# Mutational analysis of a minibinder to phosphinothricin acetyltransferase

This site on phosphinothricin acetyltransferase from Bacillales is largely polar, lined with glutamate, lysine, arginine and histidine. Such groups interact well with water, so a binder must compensate for those it buries while finding enough nonpolar surface to grip.

Target sequence: MIVRQLMETDLDQVLKIYGEGLATKCATFETNIPSKEVWHKKYHPTLRFAAEIEGKVVGWITLSQVSSREVYRGVGEISVYISELARGKGVGTLLMEKMIQESEKEGFWTLESSIFAINSASIALHEKVGFRIVGTREKIAMRDGKWHNTTIMERRSKVLV

Starting binder, 63 residues: MREAFRRYARRLLAEAGEGEDLEIFVIRLLYRLHARAQASGDPEDWARYRRAFRVYWVEFRRR

In silico complex, binder last:
Amino acid sequence: MIVRQLMETDLDQVLKIYGEGLATKCATFETNIPSKEVWHKKYHPTLRFAAEIEGKVVGWITLSQVSSREVYRGVGEISVYISELARGKGVGTLLMEKMIQESEKEGFWTLESSIFAINSASIALHEKVGFRIVGTREKIAMRDGKWHNTTIMERRSKVLV
Amino acid sequence: MREAFRRYARRLLAEAGEGEDLEIFVIRLLYRLHARAQASGDPEDWARYRRAFRVYWVEFRRR
Repeated sequence: MIVRQLMETDLDQVLKIYGEGLATKCATFETNIPSKEVWHKKYHPTLRFAAEIEGKVVGWITLSQVSSREVYRGVGEISVYISELARGKGVGTLLMEKMIQESEKEGFWTLESSIFAINSASIALHEKVGFRIVGTREKIAMRDGKWHNTTIMERRSKVLV
Repeated sequence: MREAFRRYARRLLAEAGEGEDLEIFVIRLLYRLHARAQASGDPEDWARYRRAFRVYWVEFRRR
């Protein structure tokens, strides 16, 4: 299993895995698969990594800027997606560790995640790599006629002080 | 520096064709500069990437 820079040729598989997350209804707030152009503009242009098992992309991680305000320029929101067939194999940990290291090189001093509160696997993954729970927002999201609590998590870099 | 980057981007965009979105073109350019810097490890290639990224951020993201 390796983690590498995400490539343009990965995007079909990236969007396929994105769609798997949508189908679970607890992995993402999104309701539709974006076009490749929308995907490109949504996420940081170079902080994009893919995980491979036996030459197949099974997970990916990106970062998006939380705010256009200069004082928050170093704050990024994590998006991590893992194919169902690859869960429980340490893929998420490797992807998160890679993003933590590379985002610090790009000047990101804080990483954030907003996670449906019922997604205990994602919360546990984030805690494992050093994120802390900031709080839980009550019934802030509505999806398919159901209210969802979201848990906000963050990690402060220990090298950008 | 902004002018030099825009002139370079315009020249490359003219070679790629009229239909490509300028922001998408610049994103792909940043990807190529970043990949070159990673492969070479050359501080000059890293400096080129970082300068281009700062211009990209100002032009498309910091508004």

All structures and outcomes are computational predictions, with each mutation's effect inferred from a modelled interface rather than measured. Each candidate is made from the running best and compared with it, and all mutations are in the binder.

(1) H34S/R62Y replaces His34, which rests on target Thr46 from helix 2, and Arg62, which grazes target Ser68 and Glu70 from the tail. With these mutations, predicted affinity falls, and the starting design remains the running best. No reliable binding pose emerges. Serine may be too small to cover Thr46, but its effect cannot be separated from that of the tail mutation.

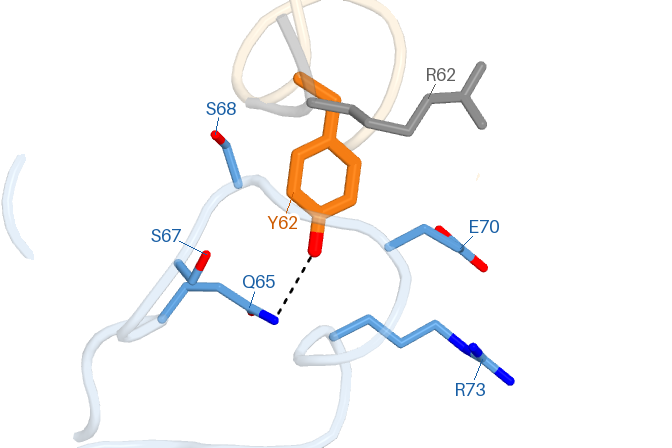
R62Y near target Ser68, Glu70 and Arg73, with the old side chain gray, the new one orange and target residues blue. Only one of the repeated predictions is pictured each time, with dashes for its possible hydrogen bonds; only those that persist from model to model count as bonds in the text.

(2) F53Y adds a hydroxyl to Phe53, a helix 3 residue lying against target His44 and Pro45. So edited, the binder is predicted to bind more strongly and becomes the running best. Tyr53 keeps both contacts and hydrogen bonds to His44, while binder Arg54 gains a salt bridge to target Glu70 but nears the like charge of target Arg73. The gain probably comes from satisfying a polar partner without sacrificing ring packing.

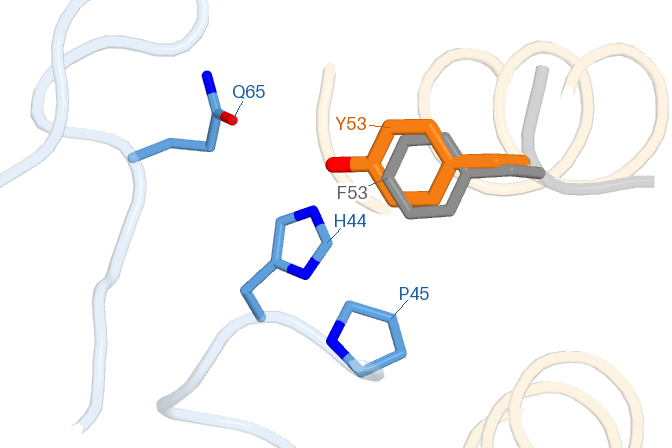
F53Y with target His44, Pro45 and Gln65.

(3) D21H replaces loop residue Asp21, which forms a salt bridge with target Lys41 while lying near the like charge of target Glu37. Under this mutation, the modelled interface weakens, and Asp21 stays. His21 only brushes Glu37, suggesting that attraction to the lysine is worth more than relief from the neighboring acid.

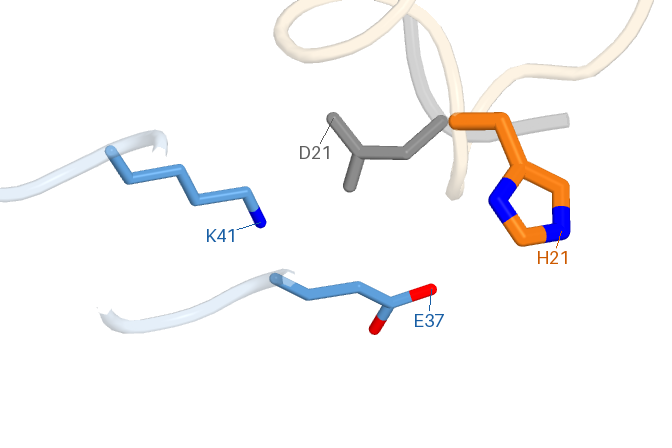
D21H with target Glu37 and Lys41.

(4) I24K/Y49N/R61Q alters three interface residues. Ile24 in helix 2 nestles against target Glu37, His40 and Lys41; in helix 3, Tyr49 packs against and hydrogen bonds to target Thr46 and Glu106, and Arg61 hydrogen bonds to the Lys41 backbone. Predicted affinity drops, and the candidate is discarded. Its placement is uncertain; lost packing and shorter polar side chains could both contribute.

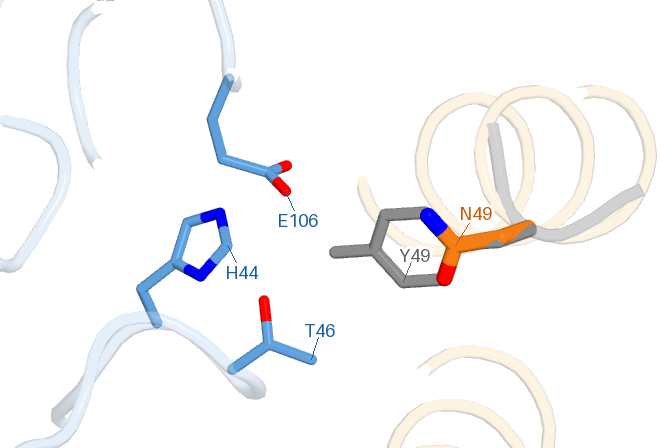
Y49N, overlaid on the earlier pose, with target His44, Thr46 and Glu106.

(5) H34I/F60Y changes His34, which touches target Thr46, and Phe60 in helix 3, which has no consistent target partner. This binder is expected to bind far less strongly, and neither mutation is kept. Without a dependable pose, the contacts cannot explain the loss.

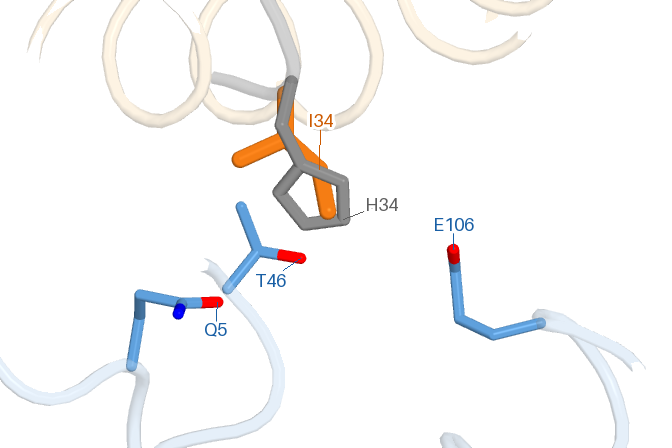
H34I with target Gln5, Thr46 and Glu106.

(6) Y53L/W57L removes two helix 3 rings: Tyr53, on target His44 and Pro45, and Trp57, on target Gln65, Ser68 and Glu70. Under this pair, the computed interface becomes much weaker, and the running best stands. The binder has no well-defined placement. Leucine offers neither a flat face nor a hydrogen-bonding side chain, so it plausibly suits this polar surface poorly.

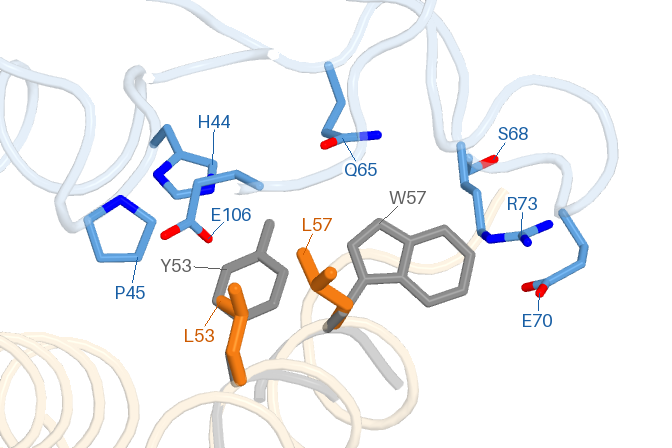
Y53L/W57L, overlaid on the earlier pose, with target His44, Pro45, Gln65, Ser68 and Glu70.

(7) D21S/L30Y replaces Asp21, paired with target Lys41, and Leu30, which leans on target Pro45 from helix 2. Predicted affinity falls steeply, and both original residues stay. No trustworthy pose is found. Loss of the salt bridge would agree with candidate 3, although the larger tyrosine might also crowd Pro45.

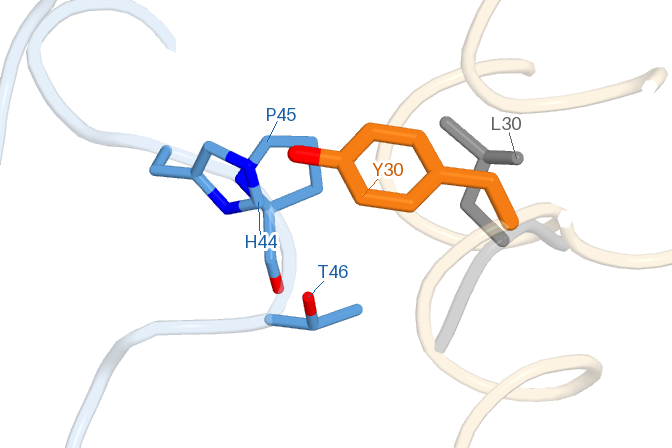
L30Y, overlaid on the earlier pose, with target His44, Pro45 and Thr46.

(8) W46R/W57Y exchanges two helix 3 tryptophans: Trp46 has no regular target contact, whereas Trp57 covers target Gln65, Ser68 and Glu70. The edited binder is predicted to bind more tightly, and both mutations carry forward. Arg46 hydrogen bonds to the backbone of target Lys105, and Tyr57 lies against target Arg73. Either the added bond or the ring's contact with arginine could account for the gain.

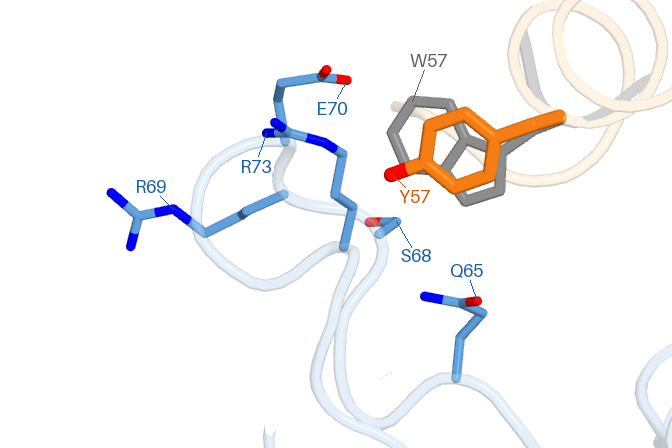
W57Y with target Gln65, Ser68, Glu70 and Arg73.

(9) F5D/E59Q changes Phe5 in helix 1 and Glu59 in helix 3, neither in sustained contact with the target. Under these mutations, the modelled interface strengthens, giving a new running best. Neither new residue engages the target, and binder Arg54 loses its salt bridge to target Glu70. The contacts leave this improvement unexplained.

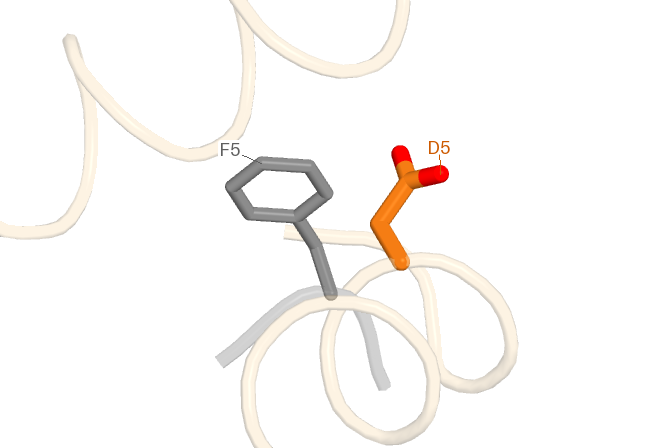
F5D, with the old binder overlaid on the new pose and no target residue close enough to draw.

(10) E23V/R63H replaces Glu23 in helix 2, which lies along target Lys41, and terminal Arg63, which touches target Ser68. Computed affinity declines, and the pair is dropped. Both contacts survive, His63 adds a backbone hydrogen bond with Ser68, and binder Arg46 engages target Lys105 and Glu106. However, binder Ile27 leaves Lys41 and binder Arg61 loses a backbone hydrogen bond to target Gln65. These losses, or the removal of an acid near Lys41, may outweigh the additions.

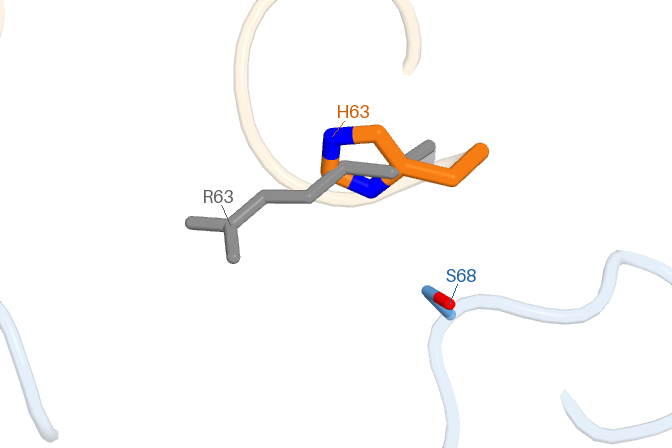
R63H with target Ser68.

(11) I27Q/R61D alters Ile27 in helix 2, seated against target His40, Lys41 and Pro45, and Arg61, hydrogen bonded to the Lys41 backbone and target Gln65. So edited, the binder is expected to bind far more weakly and is set aside. Gln27 hydrogen bonds to the His40 backbone and target Arg48 but leaves Lys41. Asp61 merely touches Gln65, and binder Arg28 loses its salt bridge to target Glu8. The new polar bonds apparently do not repay these losses.

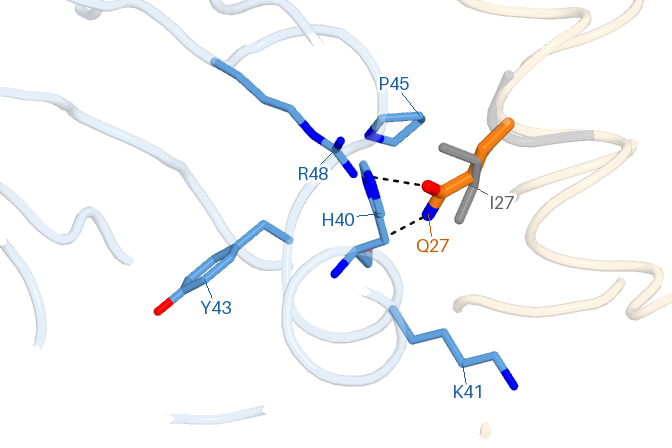
I27Q with target His40, Lys41, Pro45 and Arg48.

(12) I24L/Y31Q/R62L changes Ile24, on target Glu37, His40 and Lys41; Tyr31 in helix 2, on target Gln5; and Arg62, now salt-bridged to target Glu70. Under this set, the predicted interface grows stronger, and the candidate becomes the running best. Leu24 keeps the same partners, Gln31 hydrogen bonds to the backbone of target Pro45, and Leu62 rests on Glu70. Binder Tyr57 also reaches target Gln65, although binder Arg28 and Arg61 lose their bonds to target Glu8 and Gln65, respectively. Better fit or the new hydrogen bond may be responsible, but no mutation is tested alone.

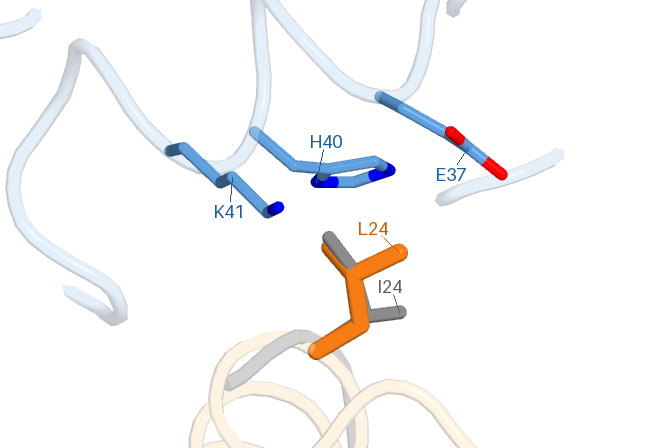
I24L with target Glu37, His40 and Lys41.

(13) H34I/Y53L replaces His34, on target Thr46, and Tyr53, now hydrogen bonded to target His44 and Gln65. Predicted affinity falls, leaving the running best unchanged. Ile34 still touches Thr46 and Leu53 touches His44, but the tyrosine's hydrogen bonds disappear and nearby contacts rearrange. This fits the role for the hydroxyl suggested by candidate 2, although H34I may share the cost.

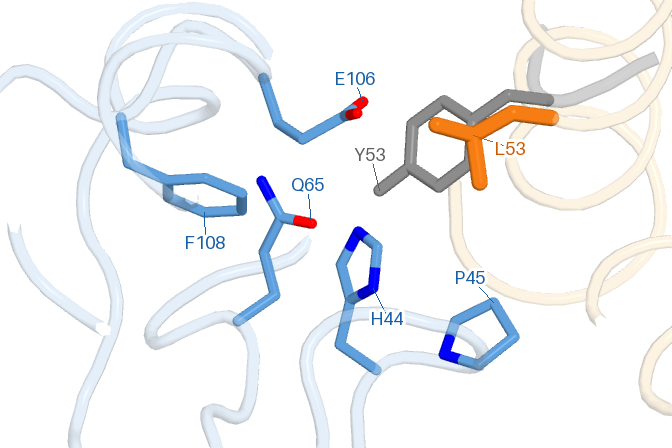
Y53L with target His44, Pro45 and Gln65.

(14) L24M/R61L/R63K changes Leu24, against target Glu37, His40 and Lys41; Arg61, bonded to the Lys41 backbone; and Arg63, which meets target Ser68 backbone to backbone near target Arg69. This binder is predicted to bind less strongly and is not retained. Met24 preserves the packing and Lys63 the Ser68 contacts, whereas Leu61 touches target Gln65 instead of Lys41. The lost arginine hydrogen bond is a plausible, though not isolated, cause.

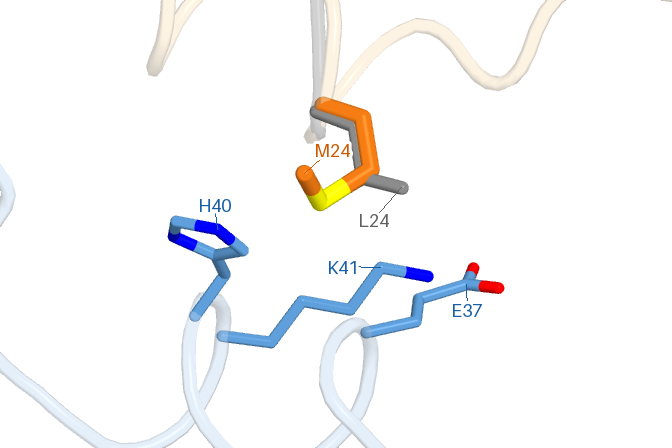
L24M with target Glu37, His40 and Lys41.

(15) Y56I replaces Tyr56, which lies against target Pro45 from helix 3. Under this mutation, the computed interface weakens, so Tyr56 stays. Ile56 makes no lasting target contact, and binder Tyr57 and Leu62 switch partners. Aromatic rings often pack well against proline, and isoleucine probably lacks the reach to substitute.

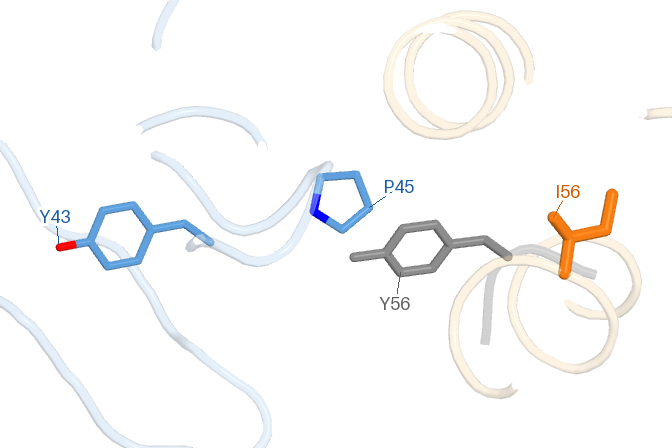
Y56I with target Tyr43 and Pro45.

(16) E23D/Y57F/R61L alters Glu23 and Arg61, both in contact with target Lys41, and Tyr57, on target Gln65 and Arg73. Predicted affinity drops sharply, and the set is rejected. Asp23 and Phe57 keep those partners, but Leu61 cannot hydrogen bond to Lys41, and binder Leu62 and Arg63 release target Glu70 and Ser68. Binder Arg28 regains its salt bridge to target Glu8, apparently without compensating. Suspicion again falls on R61L, though the other mutations may contribute.

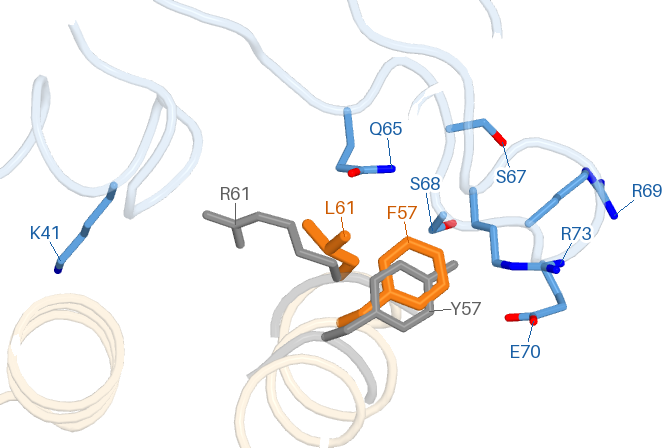
Y57F/R61L with target Lys41, Gln65, Ser68, Glu70 and Arg73.

(17) L24A trims Leu24, seated on target Glu37, His40 and Lys41, to a methyl side chain. So edited, the binder is expected to bind much less strongly, and leucine stays. Ala24 has no persistent target contact, and binder Tyr57 slips off target Gln65. This single mutation suggests that bulk at position 24 anchors the interface, probably against the histidine ring and the carbon stems of the charged residues.

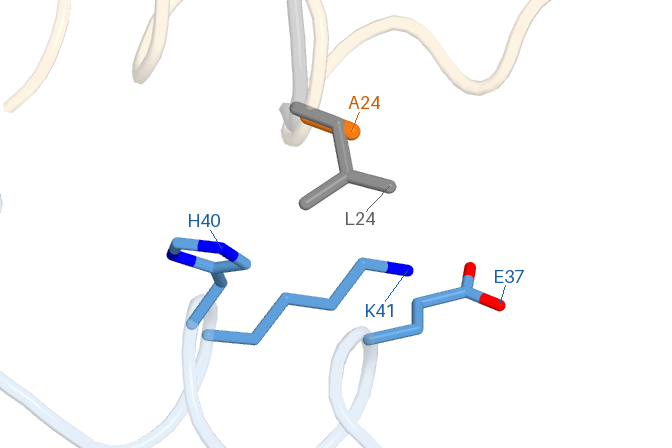
L24A with target Glu37, His40 and Lys41.

(18) L24D/R46W/Y49F changes Leu24, on that same patch; Arg46, by now without a stable target contact; and Tyr49, hydrogen bonded to target Thr46 and Glu106. Under these mutations, the modelled interface becomes far weaker, and none is kept. The binder cannot be placed reliably. Charge at position 24 and loss of the Tyr49 hydroxyl are both possible causes.

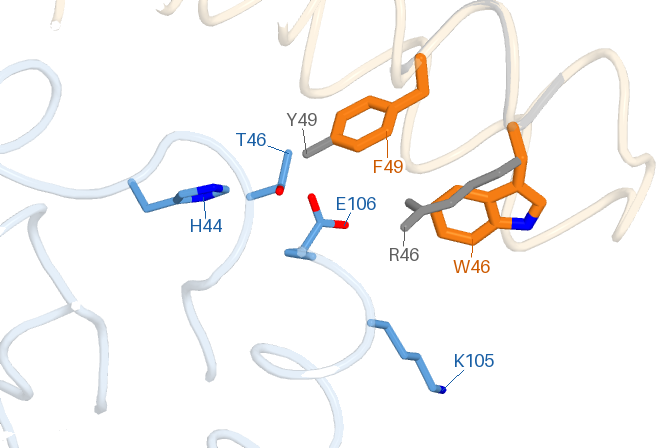
R46W/Y49F, overlaid on the earlier pose, with target His44, Thr46, Lys105 and Glu106.

(19) L24D alone puts an acid where Leu24 meets target Glu37, His40 and Lys41. Predicted affinity falls greatly, and the running best stands. No credible pose remains, so this mutation could suffice to explain candidate 18. Although Lys41 is nearby, aspartate probably provides too little nonpolar surface, is costly to strip of water and repels Glu37.

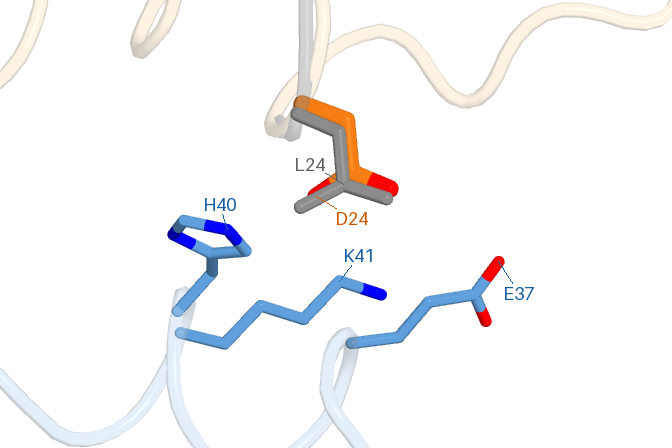
L24D, overlaid on the earlier pose, with target Glu37, His40 and Lys41.

The best design overall is candidate 12, which carries F5D/I24L/Y31Q/W46R/F53Y/W57Y/E59Q/R62L. Its interface is confidently modelled, and it is predicted to bind far better than the starting design.

Final sequence: MREADRRYARRLLAEAGEGEDLELFVIRLLQRLHARAQASGDPEDRARYRRAYRVYYVQFRLR

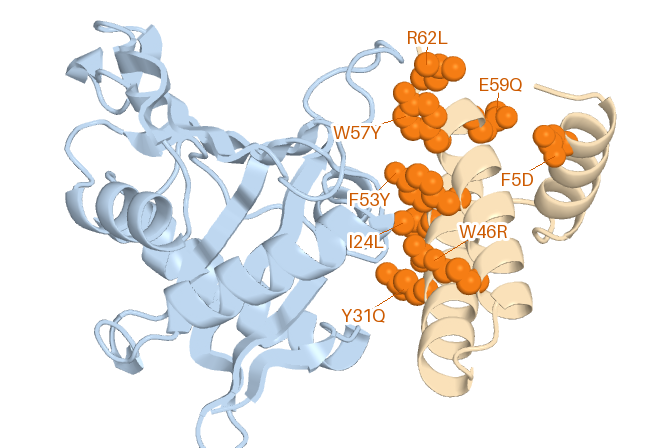
The final complex, with the target pale blue, the binder pale orange and side chains that differ from the start as orange spheres.

The predictions favor a binder that combines nonpolar packing from helix 2 with aromatic rings and hydrogen bonds from helix 3. Single mutations give the clearest guidance: a sizeable hydrophobic residue such as leucine at binder position 24, against target Glu37, His40 and Lys41; aspartate at 21, paired with Lys41; tyrosine at 53, bonded to target His44 and Gln65; and a ring at 56, on target Pro45.

Combined mutations give weaker support to binder Ile27, Leu30 and Gln31 around target Pro45, binder His34 on target Thr46, binder Tyr57 on target Gln65 and Arg73, and binder Arg61 at the backbone of target Lys41. Binder Tyr49 bridges target Thr46 and Glu106, but its contribution is never isolated. The predictions disfavor small or charged residues at 24, loss of the acid at 21 and aliphatic replacements for the interface tyrosines. They also caution against gaining polar bonds at the expense of existing contacts around target Lys41.